# Mutating a nanobody against a DUF3253 domain-containing protein

The target is a DUF3253 domain-containing protein from a Planctomycetaceae bacterium.

Target sequence: MQASDTLTPQLRDHCTQVLEAYLIRDAASRSASPDYSGWLDRITRMDGLTARDLTSAHGFLIAEGLLRFEITGRSVGLQYQVSTLGRDMLRKANATSEEDEPDARTDVEEPDTRSAA

Starting nanobody, numbered sequentially along the chain: QVQLVESGGGLVQPRGSLRLSCAASGFSISIYLMSWYRQAPGKEREMVSTINFSGTPLNYSDSVKGRFTISRDNAKNTVYLHMNSLKPEDTAVYYCNALGDPNIPWGQGTQVTVSS

A model of the two together, with the target as the first chain:
């Protein structure tokens, strides 16, 4: 599935909202706790998005490398982190407000998943 | 030099109002999500509200919903927090910051004190 070719305006809007929500939670957790790992529980509810909308947005964001996931600890499922590419994509979209025209994959490497102190 | 300067705090009585300002210099806020935080004595810094690039508020903490309004003026490179119906529990140093860029330092904050 071609991400840019099949990215509907609605899915794009939902993906933006989900990325923003993860950034907000990351910033809030980081300011609140020096022990914060950098990884967040899955967002399962957002005003204005159905469960299906959230599933679709997560799937797209993960497939495009904008949101990373891993199992980080006990047995309680996946945790998530906005990638460097995800942060850059949000800033770039706002700076120009024009559709990006990357002709090829922009395989930027993901941020390290190691805990940096 | 990249800098955030908060202002507008002061001593206010319960149910009073204040408008805080956060002026940025050395970078443009226009490409950032911007947030207000507060830190009460002996507590960790907590996020209060966040606003997106185009001026739409994205969230408010439950303790301030309906009482506080975040806004931004990108042309003035400034973010605002309009606080109404203030309570003693709102007493804190208030800070703003940009999300997603660790190179943007915290400002000194502005003290809000609501008499008990």
């Amino acid at each position: 599935m071609q991400a840019s070719d099949t990215l509907t305006p609605q899915l794009r809007d939902h993906c933006t909202q989900v990325l923003e929500a993860y950034l907000i939670r990351d910033a809030a957790s980081r300011s609140a706790s020096p022990d914060y790992s950098g990884w967040l529980d899955r967002i399962t509810r957002m005003d204005g998005l159905t469960a299906r909308d959230l599933t679709s947005a997560h799937g797209f964001l993960i497939a495009e490398g904008l949101l990373r996931f891993e199992i980080t600890g006990r047995s309680v499922g996946l945790q998530y982190q906005v990638s460097t590419l995800g942060r850059d994509m949000l800033r770039k979209a706002n700076a120009t407000s024009e559709e990006d025209e990357p002709d090829a994959r922009t395989d930027v490497e993901e941020p390290d998943t190691r805990s940096a102190a | 030099q990249v800098q955030l300067v908060e202002s507008g705090g002061g001593l206010v009585q319960p149910r009073g109002s204040l408008r805080l300002s956060c002026a940025a210099s050395g970078f443009s806020i226009s490409i950032y999500l911007m947030s207000w935080y507060r830190q009460a004595p002996g507590k960790e810094r907590e996020m209060v509200s966040t606003i997106n690039f185009s001026g739409t508020p994205l969230n408010y903490s439950d303790s301030v919903k309906g009482r506080f309004t975040i806004s931004r003026d990108n042309a003035k490179n400034t973010v605002y927090l309009h606080m109404n119906s203030l309570k003693p529990e709102d007493t804190a140093v208030y800070y703003c910051n940009a999300l997603g860029d660790p190179n943007i330092p915290w400002g000194q904050g502005t003290q809000v004190t609501v008499s008990s």

All structures and outcomes here reflect how a computer model sees the interface, and none is a laboratory measurement.

Design 1. Predicted binding by the F53N variant surpasses that of the starting nanobody. Phe53, in the binder's CDR2, rests against the target's Asn94. Asn53 keeps that contact and adds a hydrogen bond to the same residue. A polar side chain plausibly suits this polar neighbour better than a phenyl ring, which offers only packing. F53N is carried forward.

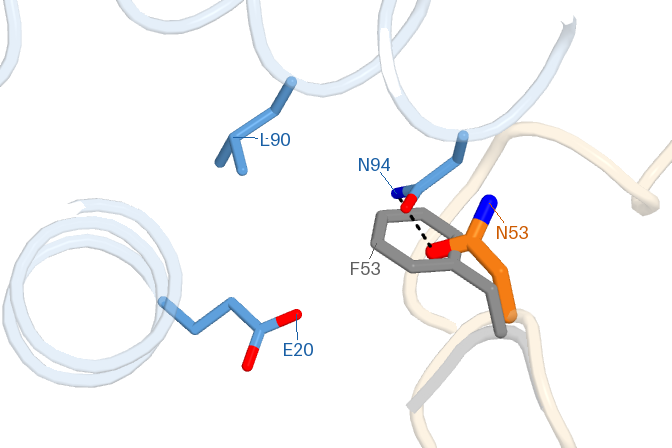
F53N near the target's Glu20, Leu90 and Asn94, with the old side chain in gray, the new one in orange and target residues in blue. Throughout, dashed lines are the polar contacts of just the one model drawn; a bond that most other predictions lack is treated as absent in the text.

Design 2. For L99K, the forecast is much weaker binding than for the best design so far. Leu99, in CDR3, lies against Leu23, Ile24 and Ala27, a nonpolar patch on a target helix. With lysine, the model cannot place the binder with confidence. The likely cost is bringing a charge onto a surface that has nothing to neutralize it. Leu99 stays.

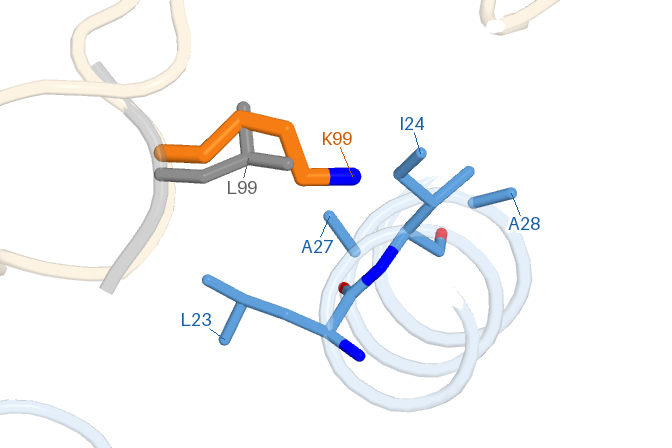
L99K laid onto the earlier design's pose, with the target's Leu23, Ile24, Ala27 and Ala28.

Design 3. Computed affinity following T50R turns out far lower. Thr50, in CDR2, packs against the target's Ile24, whereas the arginine variant has no reliable docked arrangement. A long, charged side chain probably cannot fit where a compact one meets the helix. The mutation is dropped.

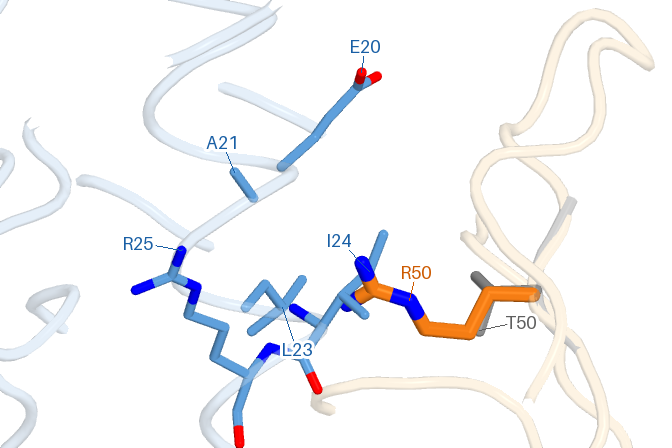
T50R laid onto the earlier design's pose, with the target's Glu20, Ala21, Leu23, Ile24 and Arg25.

Design 4. The G100V variant shows a predicted loss of affinity. Gly100, in CDR3, hydrogen-bonds through its backbone to the target's Arg91, while Val100 makes no consistent contact with the target. A branched side chain restricts the shapes a backbone can adopt, which may pull this bond out of alignment. Glycine is retained.

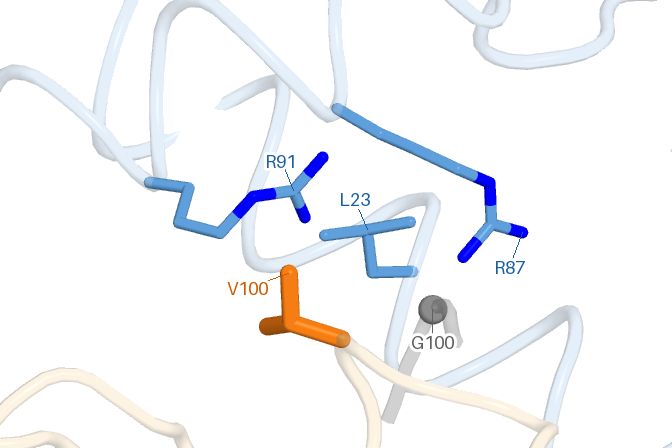
G100V with the target's Leu23, Arg87 and Arg91.

Design 5. L33H seems to hurt modelled binding severely. Leu33, in CDR1, sits against the target's Glu20 and Ile24, and histidine leaves the binder without a well-defined position. Although histidine could in principle bond to glutamate, its flat, polar ring is probably a poor substitute for leucine against Ile24. Leu33 stays.

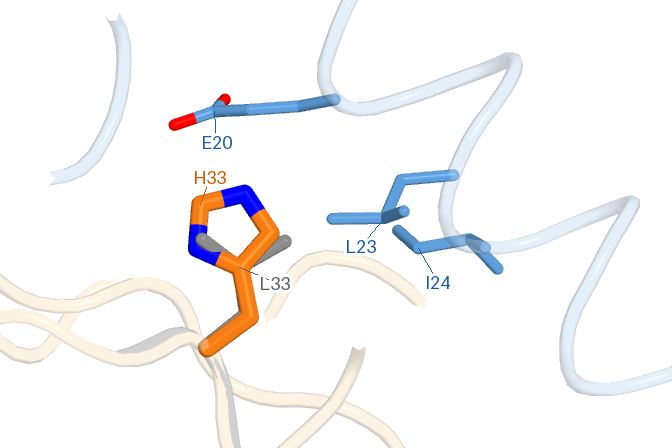
L33H laid onto the earlier design's pose, with the target's Glu20, Leu23 and Ile24.

Design 6. Predicted binding by the T50L variant trails far behind that of the best design so far. Leucine might seem a natural replacement for the binder's Thr50 against the target's Ile24, yet no dependable complex emerges. Since a charged and a nonpolar substitute both fare badly, the likelier constraint is size or shape, with room for threonine but little more. Thr50 is kept.

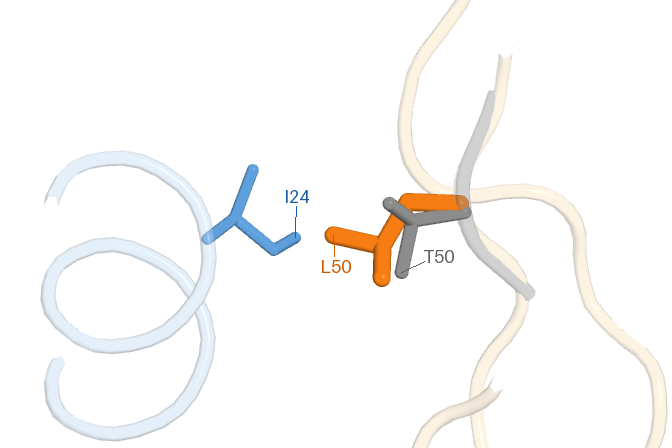
T50L laid onto the earlier design's pose, with the target's Ile24.

Design 7. For N53R, the prediction is essentially no change in binding. The binder's Asn53 packs against and hydrogen-bonds to the target's Asn94. Arg53 instead bonds to the backbone of the target's Arg91 and lies along Asn94 and Ala95. One hydrogen bond replaces another, suggesting that this site accepts polar side chains of quite different lengths. With no clear gain, Asn53 remains.

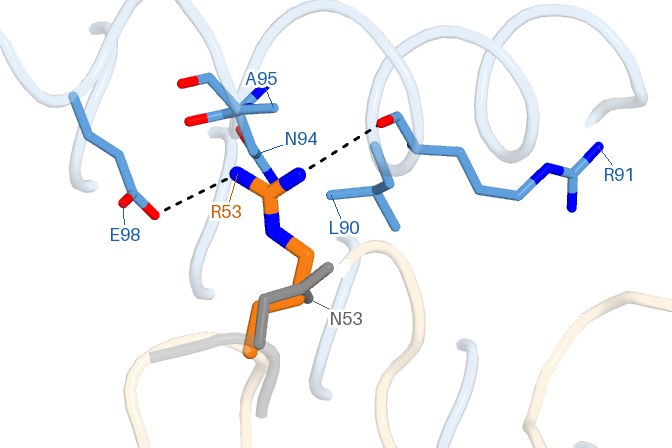
N53R with the target's Leu90, Arg91, Asn94, Ala95 and Glu98.

Design 8. Computed affinity following L99G turns out much lower. Glycine removes the binder side chain that covers the target's Leu23, Ile24 and Ala27, and the docking becomes uncertain. Together with L99K, this suggests that avoiding charge is not enough and that the patch needs nonpolar bulk against it. Leu99 is retained.

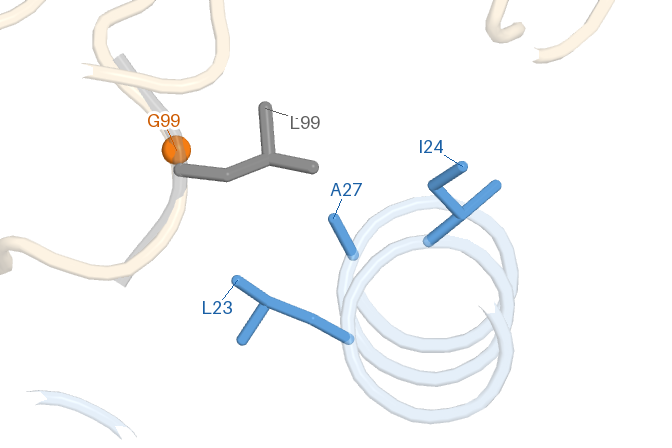
L99G laid onto the earlier design's pose, with the target's Leu23, Ile24 and Ala27.

Design 9. The N103S variant shows a predicted gain in affinity. Neither asparagine nor serine at this CDR3 position keeps contact with the target. Elsewhere, a hydrogen bond appears between the binder's Ser30 and the target's Glu98. Any benefit is presumably indirect, perhaps through loop conformation, and the distant bond need not be its cause. N103S joins F53N in the best design so far.

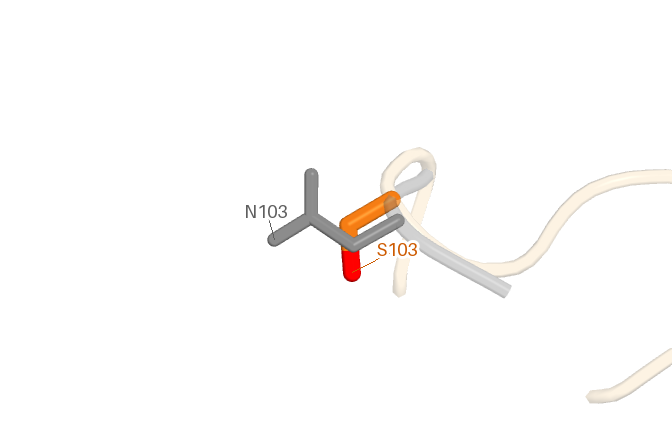
N103S, with no target residue close enough to be drawn.

Design 10. S54R appears neutral for modelled binding. Ser54, in CDR2, has no lasting contact with the target, and Arg54 only grazes the target's Asn94. The position probably faces mostly solvent, where a large side chain is easily accommodated. The bond from the binder's Ser30 to the target's Glu98 disappears without an evident penalty, so it may count for little. Ser54 stays.

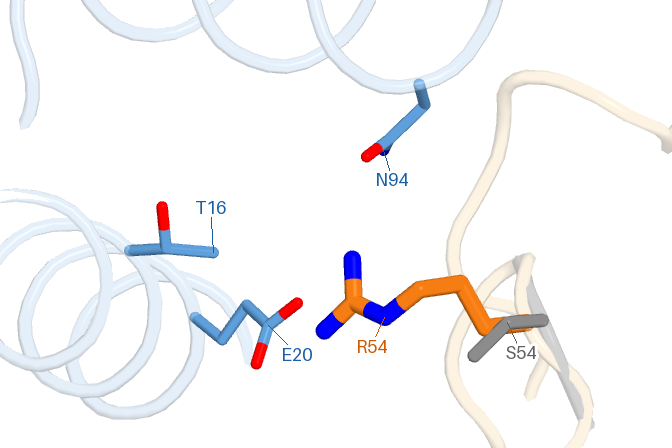
S54R, with the old binder laid onto the new pose, near the target's Thr16, Glu20 and Asn94.

Design 11. Predicted binding by the G100N variant falls short of that of the best design so far. The binder's Asn100 packs against the target's Arg91 but lacks the backbone hydrogen bond that glycine makes, and the binder's Ser30 again loses the target's Glu98. Valine and asparagine differ in polarity, yet both forfeit the backbone bond, which suggests that it depends on glycine's small size or flexibility. Gly100 is kept.

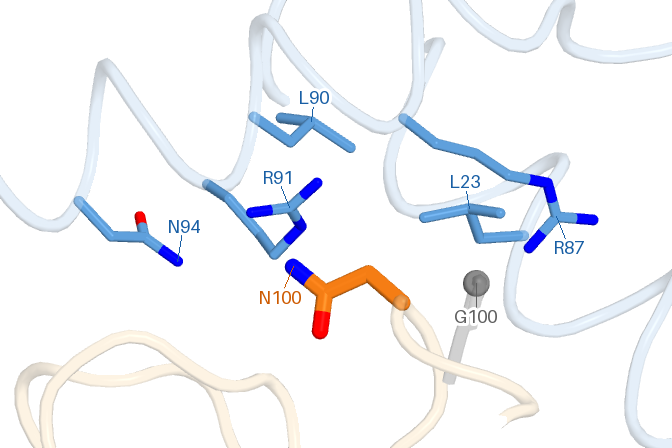
G100N with the target's Leu23, Arg87, Leu90, Arg91 and Asn94.

Design 12. For N52Y, the expectation is weaker binding. Asn52, in CDR2, only brushes the target's Glu20. With tyrosine, the binder docks differently, and Tyr52 rests against the target's Asp5. The ring may be too large for the original arrangement, so even a residue with little contact can be constrained by the space around it. The mutation is set aside.

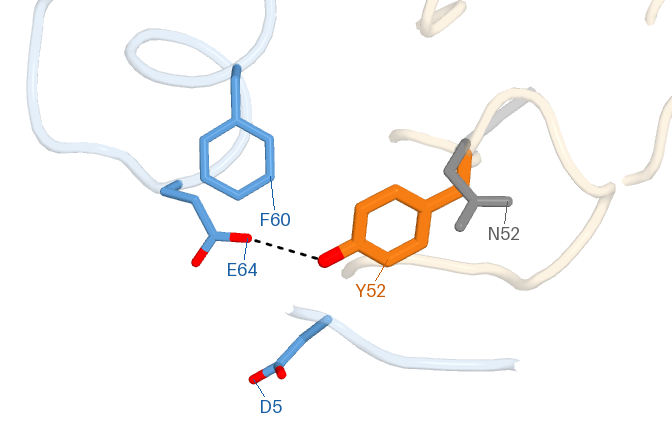
N52Y, with the old binder laid onto the new pose, near the target's Asp5, Phe60 and Glu64.

Design 13. Computed affinity following D101Q turns out lower. Asp101, in CDR3, makes marginal contact with the target's Arg91, and Gln101 has no persistent contact at all. The bond between the binder's Ser30 and the target's Glu98 is also lost. Opposite charges attract even without a close salt bridge, so removing a negative charge near Arg91 could account for the decline. Asp101 stays.

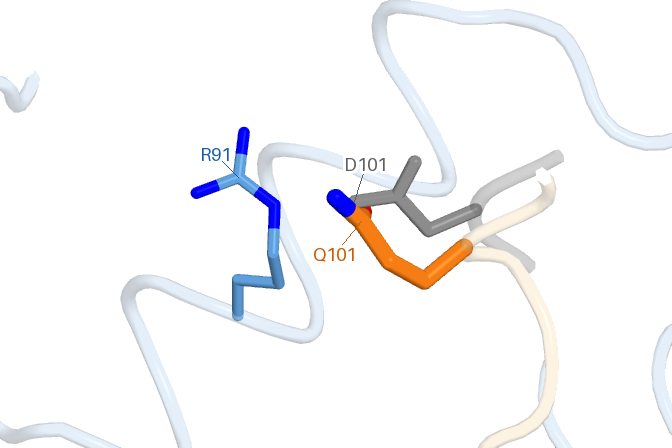
D101Q with the target's Arg91.

Design 14. The P102D variant shows a predicted gain in affinity. Neither proline nor aspartate at this CDR3 position touches the target consistently, so the contacts do not explain the result. Replacing proline may relax the loop, and a second negative charge may complement the target's Arg91 from a distance, but both ideas are conjecture. P102D is carried forward with F53N and N103S.

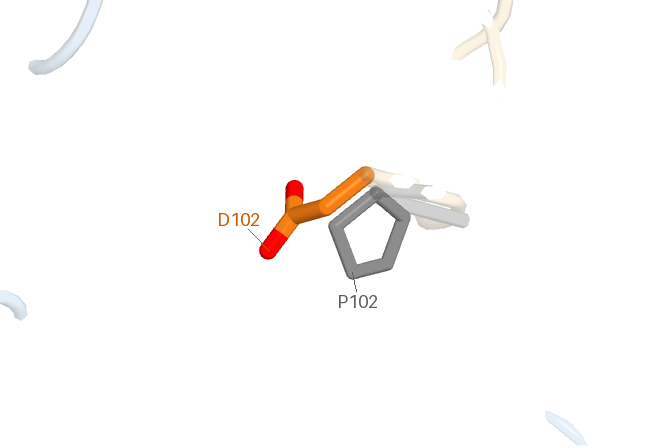
P102D, with no target residue close enough to be drawn.

Design 15. S28T seems to leave modelled binding about where it is. This CDR1 position makes no steady contact with the target as either serine or threonine. An extra methyl group away from the binding surface probably has little to act on. Ser28 remains.

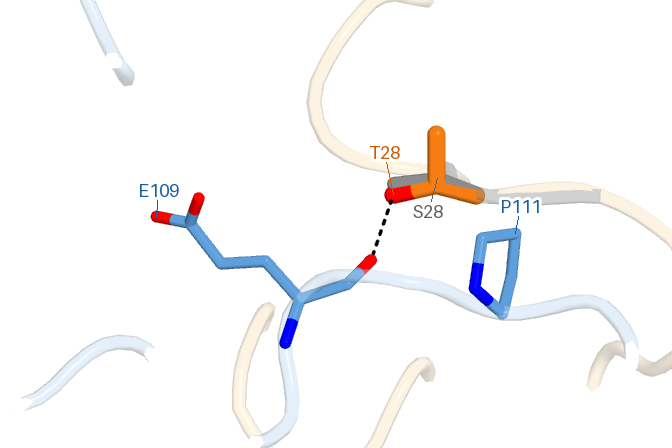
S28T, with the old binder laid onto the new pose, near the target's Glu109 and Pro111.

Design 16. Predicted binding by the Y32K variant lags far behind that of the best design so far. Tyr32, in CDR1, packs against the target's Arg91, and an aromatic ring is generally a good partner for arginine. Lys32 instead puts one positive charge close to another, and the binder shifts. Lost packing and repulsion together probably outweigh the contact that the binder's Leu99 gains with the target's Leu23. Tyr32 is retained.

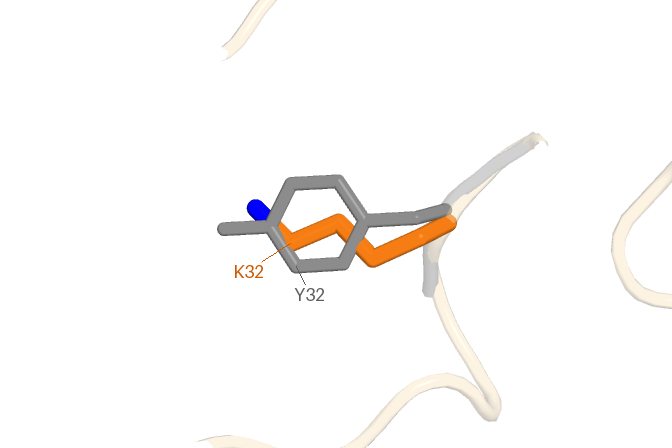
Y32K, with the old binder laid onto the new pose and no target residue close enough to be drawn.

Design 17. For L33W, the forecast is much weaker binding. The binder's Leu33 fits against the target's Glu20 and Ile24, but with tryptophan the model finds no convincing placement. Tryptophan is largely nonpolar, so the likely problem is the bulk and rigidity of its double ring. The mutation is dropped.

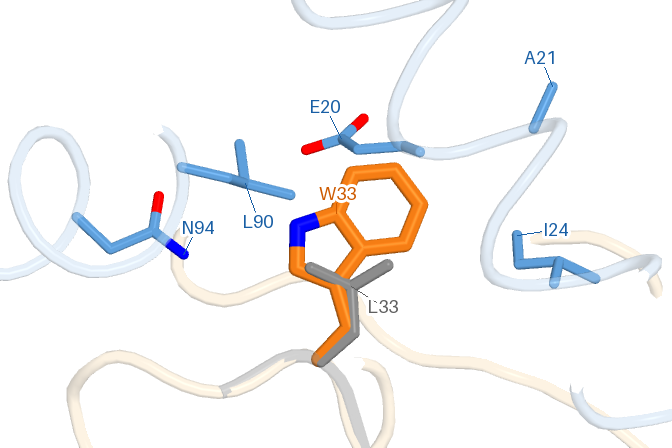
L33W laid onto the earlier design's pose, with the target's Glu20, Ala21, Ile24, Leu90 and Asn94.

Design 18. Computed affinity following L33T turns out far lower. The binder's Thr33 forms a hydrogen bond to the target's Glu20, but leucine's packing against Glu20 and Ile24 is gone and the binder moves. The new bond apparently cannot repay that loss. With histidine, tryptophan and threonine all disfavored, the site seems to need both the shape and the nonpolar character of leucine, which stays.

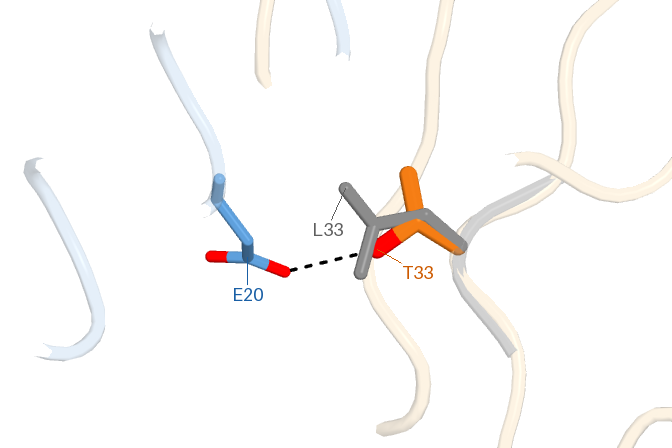
L33T, with the old binder laid onto the new pose, near the target's Glu20.

The best design overall is Design 14, carrying F53N+P102D+N103S. Its predicted binding is far better than that of the starting nanobody, and its interface is modelled with confidence.

Final sequence: QVQLVESGGGLVQPRGSLRLSCAASGFSISIYLMSWYRQAPGKEREMVSTINNSGTPLNYSDSVKGRFTISRDNAKNTVYLHMNSLKPEDTAVYYCNALGDDSIPWGQGTQVTVSS

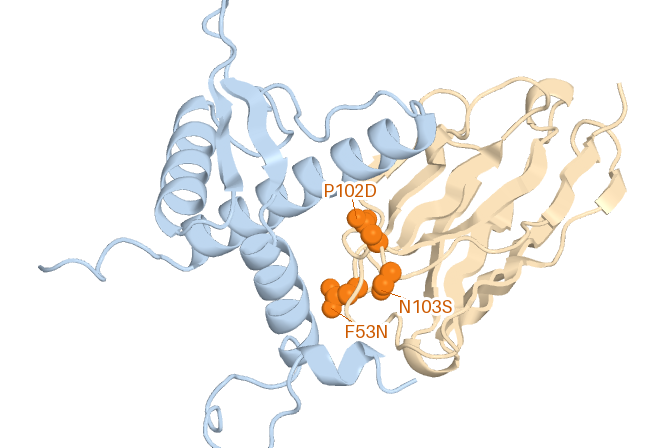
The whole final complex, with the target in pale blue, the binder in pale orange and the side chains that differ from the start as orange spheres.

The predictions favor a binder that closely covers the helical face around the target's Ile24. The binder's Leu33, Met47, Thr50, Leu58 and Leu99 all meet this residue, and among them also reach the target's Glu20, Ala27 and Ala28. Of the side chains tried, leucine is preferred at positions 33 and 99, and compact threonine at 50. The framework residues Tyr37, Glu44 and Arg45 extend the interface to the target's Ser31 and Ala32. These three, like Met47 and Leu58, go unmutated, so their preferences are unknown.

On the helix bearing the target's Arg91 and Asn94, the predictions favor a more polar fit. Arg91 is served by the ring of the binder's Tyr32, the backbone of Gly100 and the nearby charge of Asp101. Asn94 suits a hydrogen-bonding side chain at binder position 53, with asparagine and arginine faring alike, and the binder's Ile31 adds packing and a backbone hydrogen bond in the same region. Away from direct contact, Asp102 and Ser103 are favored for reasons that remain unclear, while binder positions 28 and 54 tolerate the changes tried.

The predictions argue against adding charge or bulk around the target's Ile24, or giving up packing there, even in exchange for a hydrogen bond. They also disfavor lysine at binder position 32, a large ring at 52, replacing the glycine at 100 and removing the negative charge at 101.